Student: A phenylalanine stands out from a strand at this site on the putative DNA helicase Pif1 of Medicago truncatula. The binder is a 65-residue miniprotein.

Target: MLDMVPGEEKVYLSYDSPDERNVRGDAMDDVHTPEFLNTIVASGLPNHKLRLKEGVPVMLLRNLDTKNGLCNGTRLIITRMGRYVLEGKVISESNVGDRVFIPRLSLSPSDVRIPFKFQRKQFSLAV

Starting binder: GIRYLIIEALDNGKLVSLVFDLKKKKEYIYDKPSSAKVYKKMKRQMKDVLEEIKEMDPSIFEDFL

Here is the predicted structure of the unmutated complex.
């Protein structure tokens, strides 16, 4: 799908780390390396590897400003791709055309099926 | 919607937000970070993001100066 969009692809890797609330001194700390954490997929959690191009449609995975229509599920077109920030244009509902700047956010999945806590710093977007 | 820029982090299980009002050029904290180290990291991220936004579209800051 992304290969059909013209332009240069950028890849954004997440920064994953174990949460401080995990039990200290547990041998599991040696297993919860960033390399392991990068493999975790969960509902509502942005992917470790986020592949983007300008003009690509994406969907917000977080409420950023619900009063101005920037909600979980809001669809955007990526218009600029920086090192630290993405610029998008809203393409859904009553706010079509609005510009938004999206930084990475630190998120911890609340999925009870994941028996340890970690944080992922990533753009909260899905392609 | 381009008035507020929000940086969020989980800090000991609590969500800490650093918010910059692009119109007033003022920064707000919605929960106090647990340490100066956490706060400095969030401030550095905010600075990097703001500088990059200025490079992308300098006109955004004309109304805020």
């Amino acid at each position: 799908m992304l290969d059909m969009v013209p332009g240069e692809e950028k890849v954004y890797l997440s920064y994953d780390s174990p949460d401080e609330r995990n039990v200290r001194g547990d041998a599991m700390d040696d297993v919860h390396t960033p390399e392991f954490l990068n493999t975790i997929v969960a509902s509502g959690l942005p992917n470790h590897k986020l592949r983007l191009k300008e003009g690509v449609p994406v969907m917000l995975l977080r409420n950023l400003d619900t009063k101005n229509g920037l909600c979980n599920g809001t669809r955007l077109i990526i218009t600029r791709m920086g090192r630290y920030v993405l610029e998008g244009k809203v393409i859904s509902e009553s706010n079509v055309g609005d510009r938004v700047f999206i930084p990475r956010l630190s998120l911890s999945p609340s999925d009870v099926r994941i028996p340890f806590k970690f944080q992922r710093k990533q753009f909260s977007l899905a392609v | 919607g381009i008035r507020y820029l929000i940086i969020e982090a989980l800090d000991n299980g609590k969500l800490v937000s650093l918010v910059f009002d692009l119109k007033k050029k003022k920064e707000y904290i919605y929960d106090k970070p647990s340490s100066a180290k956490v706060y400095k990291k969030m401030k550095r991220q905010m600075k990097d993001v703001l500088e990059e936004i200025k490079e992308m579209d300098p006109s955004i800051f004309e109304d805020f100066l």

Where does it sit?

Tutor: Its first strand and its helix lie around that phenylalanine, target F101. None of these binders has been made or assayed, so every structure and outcome is a prediction.

Student: What does the binder mutation I2R do?

Tutor: It ranks higher and becomes the working design. In the opening loop, isoleucine rests on target F101, whereas arginine reaches target L70, R99 and V100. Its long side chain may suit this partly polar surface.

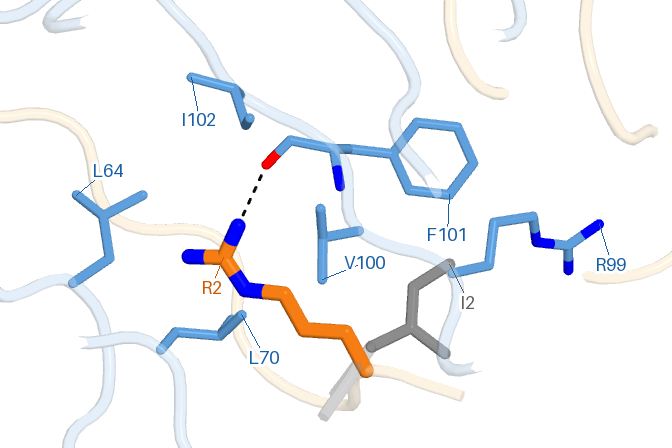
I2R near target L70, R99 and V100, with old side chains gray, new ones orange and target residues blue. Dashes in these pictures mark polar contacts in a single prediction; the text counts only contacts that most of the models share.

Student: And Q45G with E55V, in the helix?

Tutor: A large predicted loss. Glycine gives up glutamine's hydrogen bonds to target K121 and the R104 backbone, and may loosen the helix. Position 55 only grazes target R80 either way. Neither mutation is isolated.

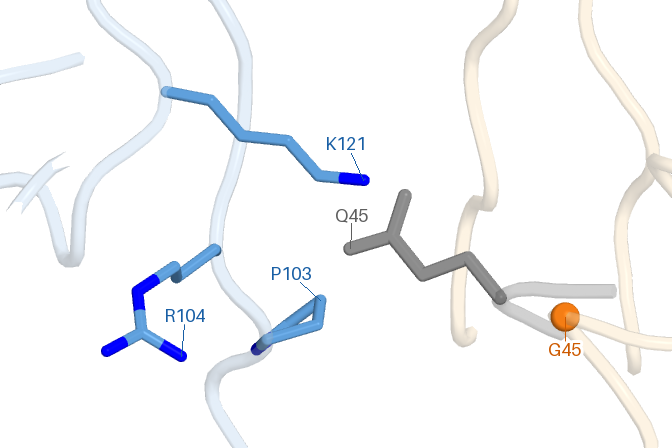
Q45G near target P103, R104 and K121.

Student: What about M56Y with I60R?

Tutor: That variant ranks far lower, with no reliable placement on the target. Binder M56 had nestled against target R80, V85 and F101, and I60 against F101. A rigid ring and a charge may fit that largely greasy patch poorly.

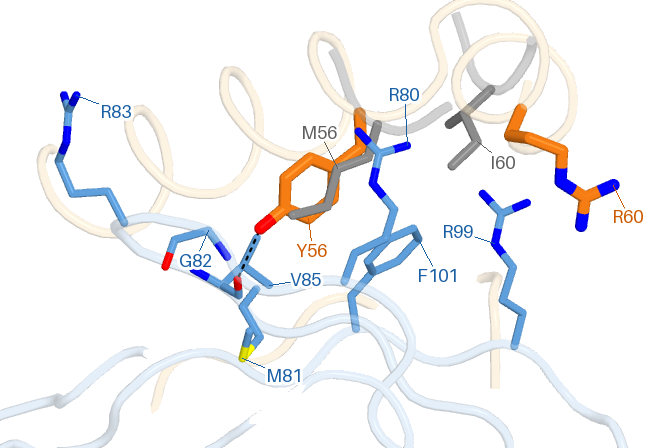
M56Y and I60R near target R80, V85 and F101.

Student: Suppose I6V comes with M56H?

Tutor: It ranks lower. Strand position 6 stays marginal. Histidine keeps contact with target R80, but loses the backbone hydrogen bond there and the packing on V85 and F101, suggesting that flexible, nonpolar methionine fits better.

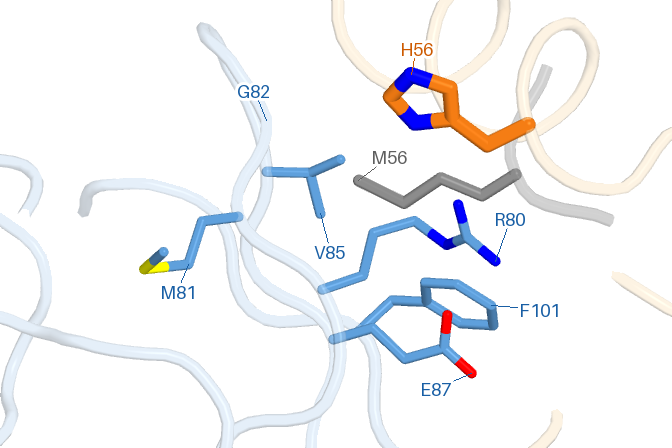
M56H near target R80, V85 and F101.

Student: How does I53V fare, in the helix?

Tutor: The predicted loss is large. Valine still touches target V85 and F101, although binder Q45 loses its bond to the target R104 backbone. The local contacts don't explain so big a drop.

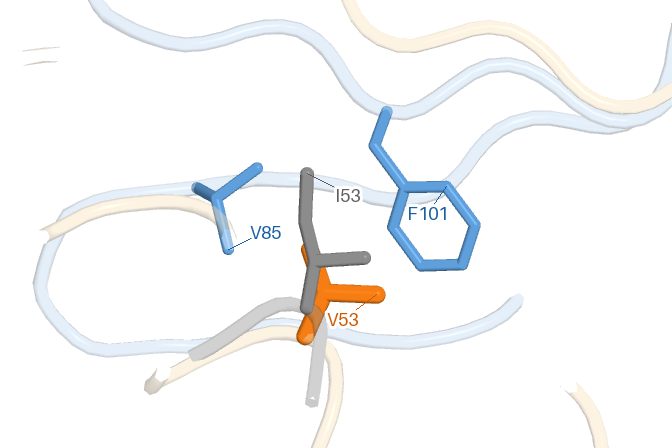
I53V beside target V85 and F101.

Student: And I60L, in the loop after the helix?

Tutor: The ranking holds level. Both of these similar hydrophobic residues lean on target F101. The working design still carries only I2R.

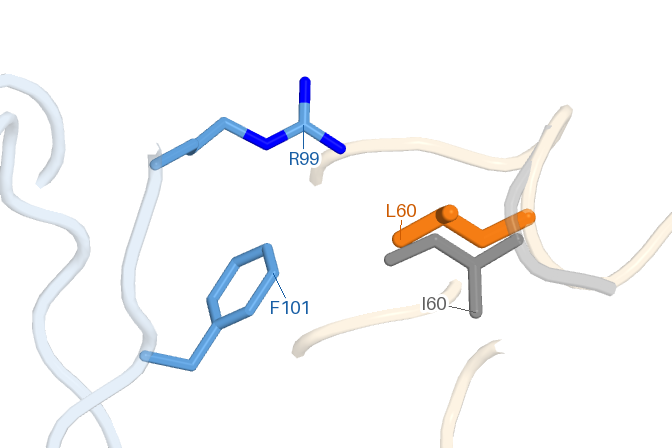
I60L near target R99 and F101.

Student: What happens with L10I, on the first strand?

Tutor: No real change. Isoleucine trades leucine's contacts with target L107 and S108 for S106, while keeping Q119.

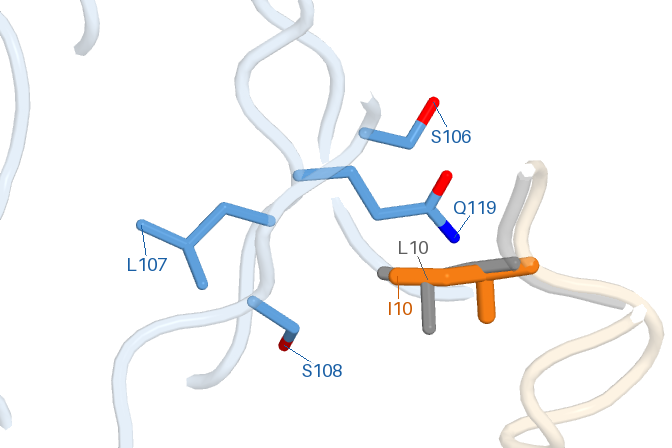
L10I near target S106, L107, S108 and Q119.

Student: And G13T, in the following loop?

Tutor: A predicted loss. Glycine skims target D19 and R21, and threonine only R21. Binder N12 and Q45 lose contacts while R2 gains some. Perhaps the loop needs glycine's backbone freedom.

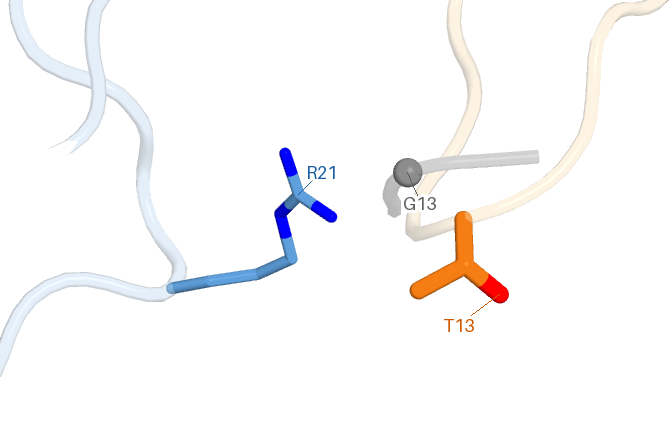
G13T near target R21, with the old binder laid onto the new pose.

Student: How about L5E with D48A?

Tutor: It ranks much lower, and no pose is trustworthy. Strand residue L5 had covered target P103, and helix residue D48 had touched target Y84. Charge beside the nonpolar proline could be costly, but both changed together.

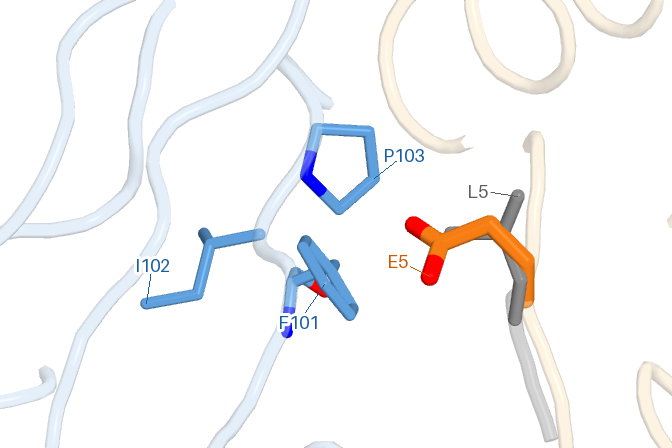
L5E near target F101, I102 and P103.

Student: What does D48L do alone?

Tutor: It ranks about the same. Leucine lies against target Y84 as aspartate does, so the charge there seems dispensable.

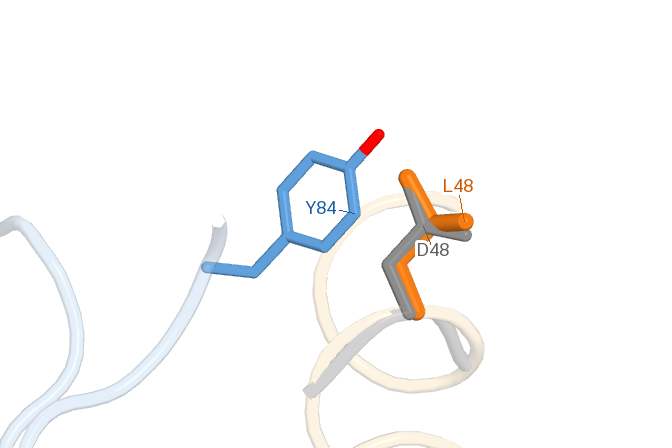
D48L beside target Y84.

Student: And I7F with Q45H?

Tutor: Neither a predicted gain nor a loss. Phenylalanine keeps the strand's contact with target P103. Histidine preserves the bond to the target R104 backbone and packs against K121 instead of bonding to it. Both roles largely survive.

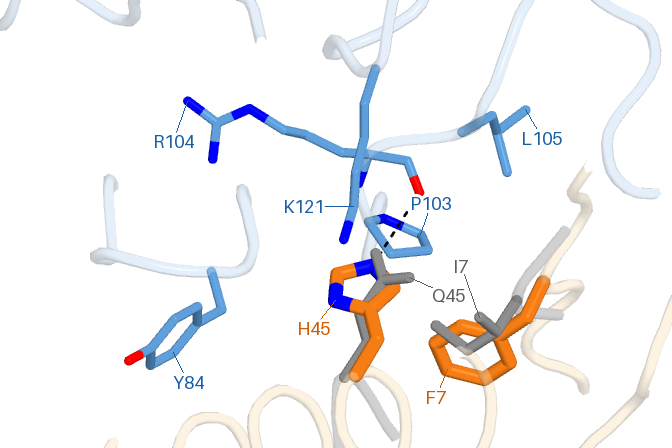
Q45H and I7F near target P103, R104 and K121.

Student: What about V49L with I53E?

Tutor: This ranks far lower, without a dependable pose. Binder V49 had met target Y84 and V85, and I53 target V85 and F101. Burying glutamate there is plausibly expensive, though leucine might also crowd the helix face.

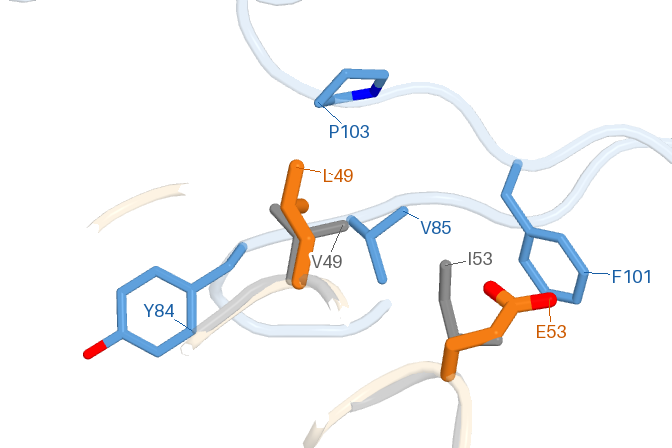
V49L and I53E near target Y84, V85 and F101, with the variant laid onto the earlier design's pose.

Student: And L10E?

Tutor: A predicted gain, so it joins I2R in the working design. Glutamate keeps leucine's packing on target L107 and S108, adding a hydrogen bond to S108, backbone pairing with S106 and a salt bridge to R21. These polar links may outweigh the nearby negative charge of target D19.

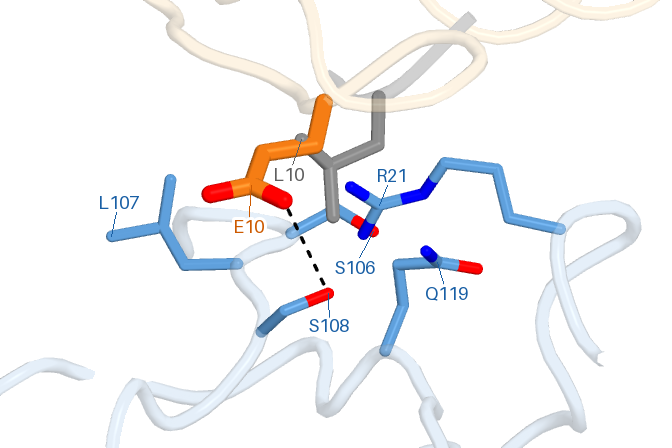
L10E near target R21, S106, L107 and S108.

Student: What does Y30E do?

Tutor: The ranking hardly moves. Neither residue at this loop position holds a lasting contact with the target.

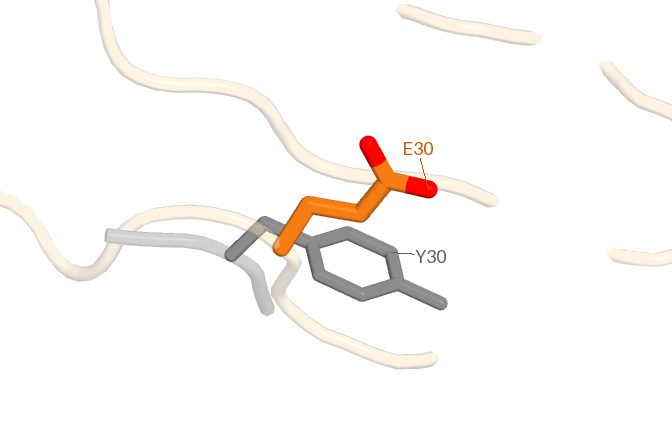
Y30E, with no target residue close enough to draw.

Student: Suppose I53V is paired with I6N?

Tutor: They rank level with the working design. Position 6 remains marginal, valine still meets target V85 and F101, and binder E10 loses its salt bridge. The earlier cost of I53V evidently depends on context, in a way these contacts leave unclear.

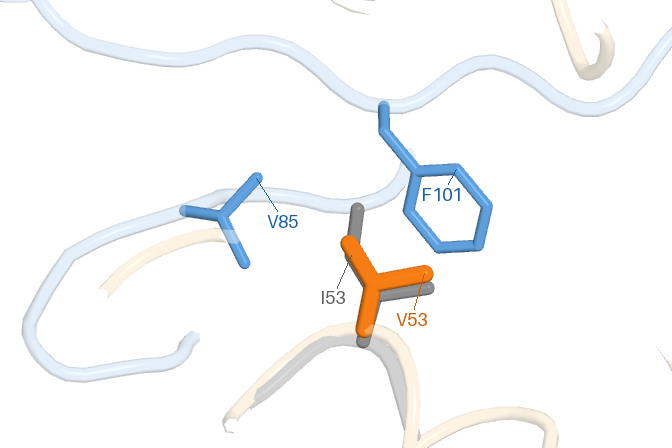
I53V beside target V85 and F101.

Student: And A9G with D57E?

Tutor: Essentially unchanged. Strand position 9 only brushes the target around S106, and loop position 57 keeps a negative charge near target E87, so any repulsion remains.

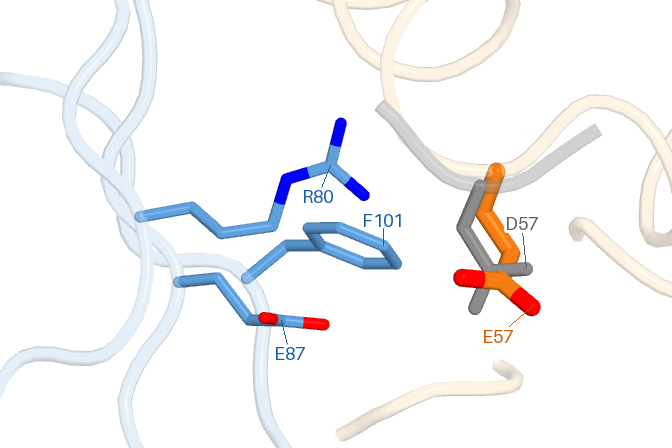
D57E near target R80, E87 and F101.

Student: How do E8T and V16Y fare?

Tutor: They bring a large predicted gain, and both enter the working design. The pose shifts. Position 8 exchanges a salt bridge to target R62 and backbone pairing with S106 for packing on L64 and L105, while binder R2 gains hydrogen bonds to target N68. Compact threonine may let the strand settle against those leucines. Position 16, on the second strand, has no stable target contact before or after, but could influence the pose, so the credit stays with the pair.

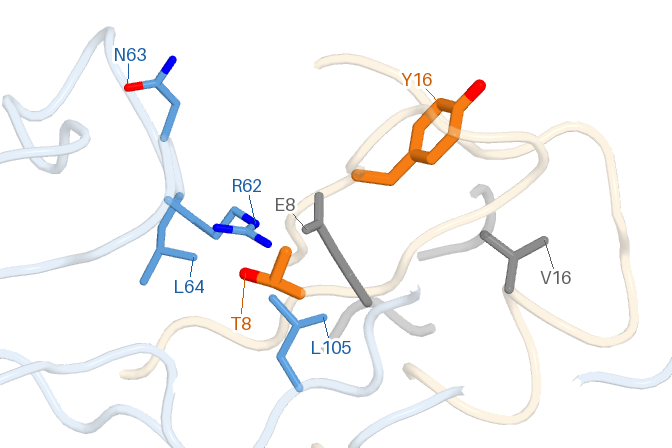
E8T and V16Y with target R62, N63, L64 and L105.

Student: What about R2K with I7R?

Tutor: That ranks far lower. Lysine keeps the backbone bonds but loses arginine's hydrogen bonds to target N68 and salt bridge to D98, perhaps for lack of the broad guanidinium group. Position 7 also leaves target P103. Either change could be responsible.

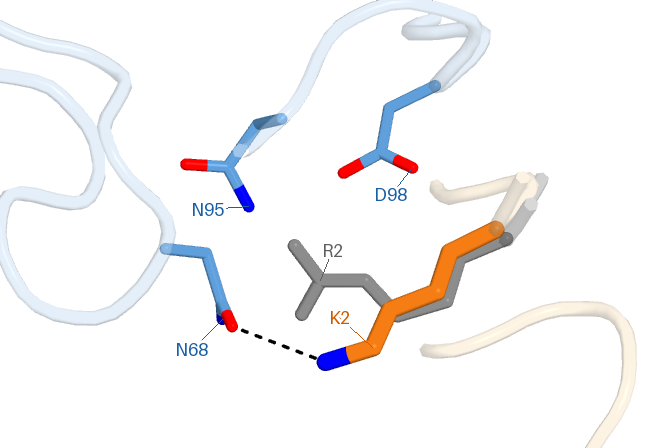
R2K near target N68, N95 and D98.

Student: And E10S with E52Y?

Tutor: The ranking stays about even. Serine merely grazes target L107, where glutamate packs. In the helix, tyrosine keeps contact with target G82, Y84 and V85 and the bond to the R83 backbone, but drops the bond to Y84. Neither glutamate seems essential in this pose.

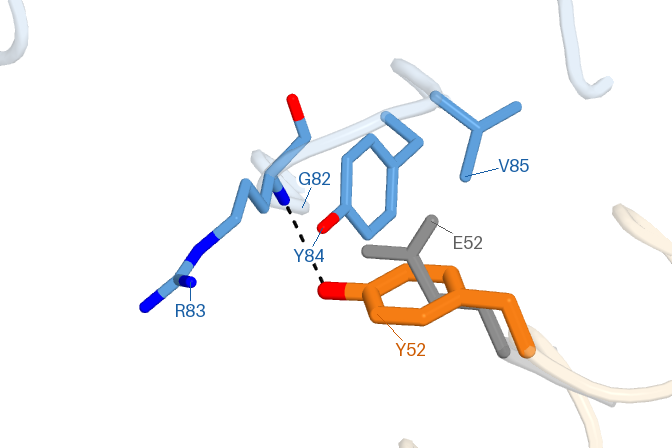
E52Y near target G82, R83, Y84 and V85.

Student: Which design comes out best overall?

Tutor: The one carrying I2R, E8T, L10E and V16Y. It ranks far above the start, with a confidently predicted interface.

Final binder: GRRYLIITAEDNGKLYSLVFDLKKKKEYIYDKPSSAKVYKKMKRQMKDVLEEIKEMDPSIFEDFL

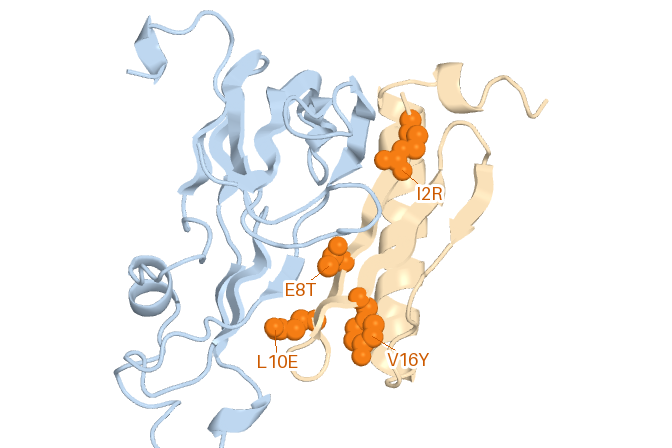
The final complex, with the target pale blue, the binder pale orange and side chains that differ from the start as orange spheres.

Student: So what does this target want from a binder?

Tutor: The predictions favor a strand that pairs, through binder positions 2, 4 and 6, with the backbone of target R99 and F101. Arginine suits position 2, reaching target N68 and D98. Nonpolar residues at 5 and 7 cover target F101 and P103, and threonine at 8, seen only together with Y16, meets target L64 and L105. Glutamate at 10 helps in the earlier pose but appears replaceable later.

On the helix, they favor hydrophobic V49, I53 and M56 over the target's V85 and F101 patch, with side chains at 45 and 52 that can hydrogen-bond to the target backbone. Positions 48 and 60 accept leucine.

They disfavor threonine at 13 and, depending on context, valine at 53. Charges at 5, 7, 53 or 60, rings at 56, glycine at 45 and lysine at 2 also look best avoided, though each of those appears only in a paired mutation.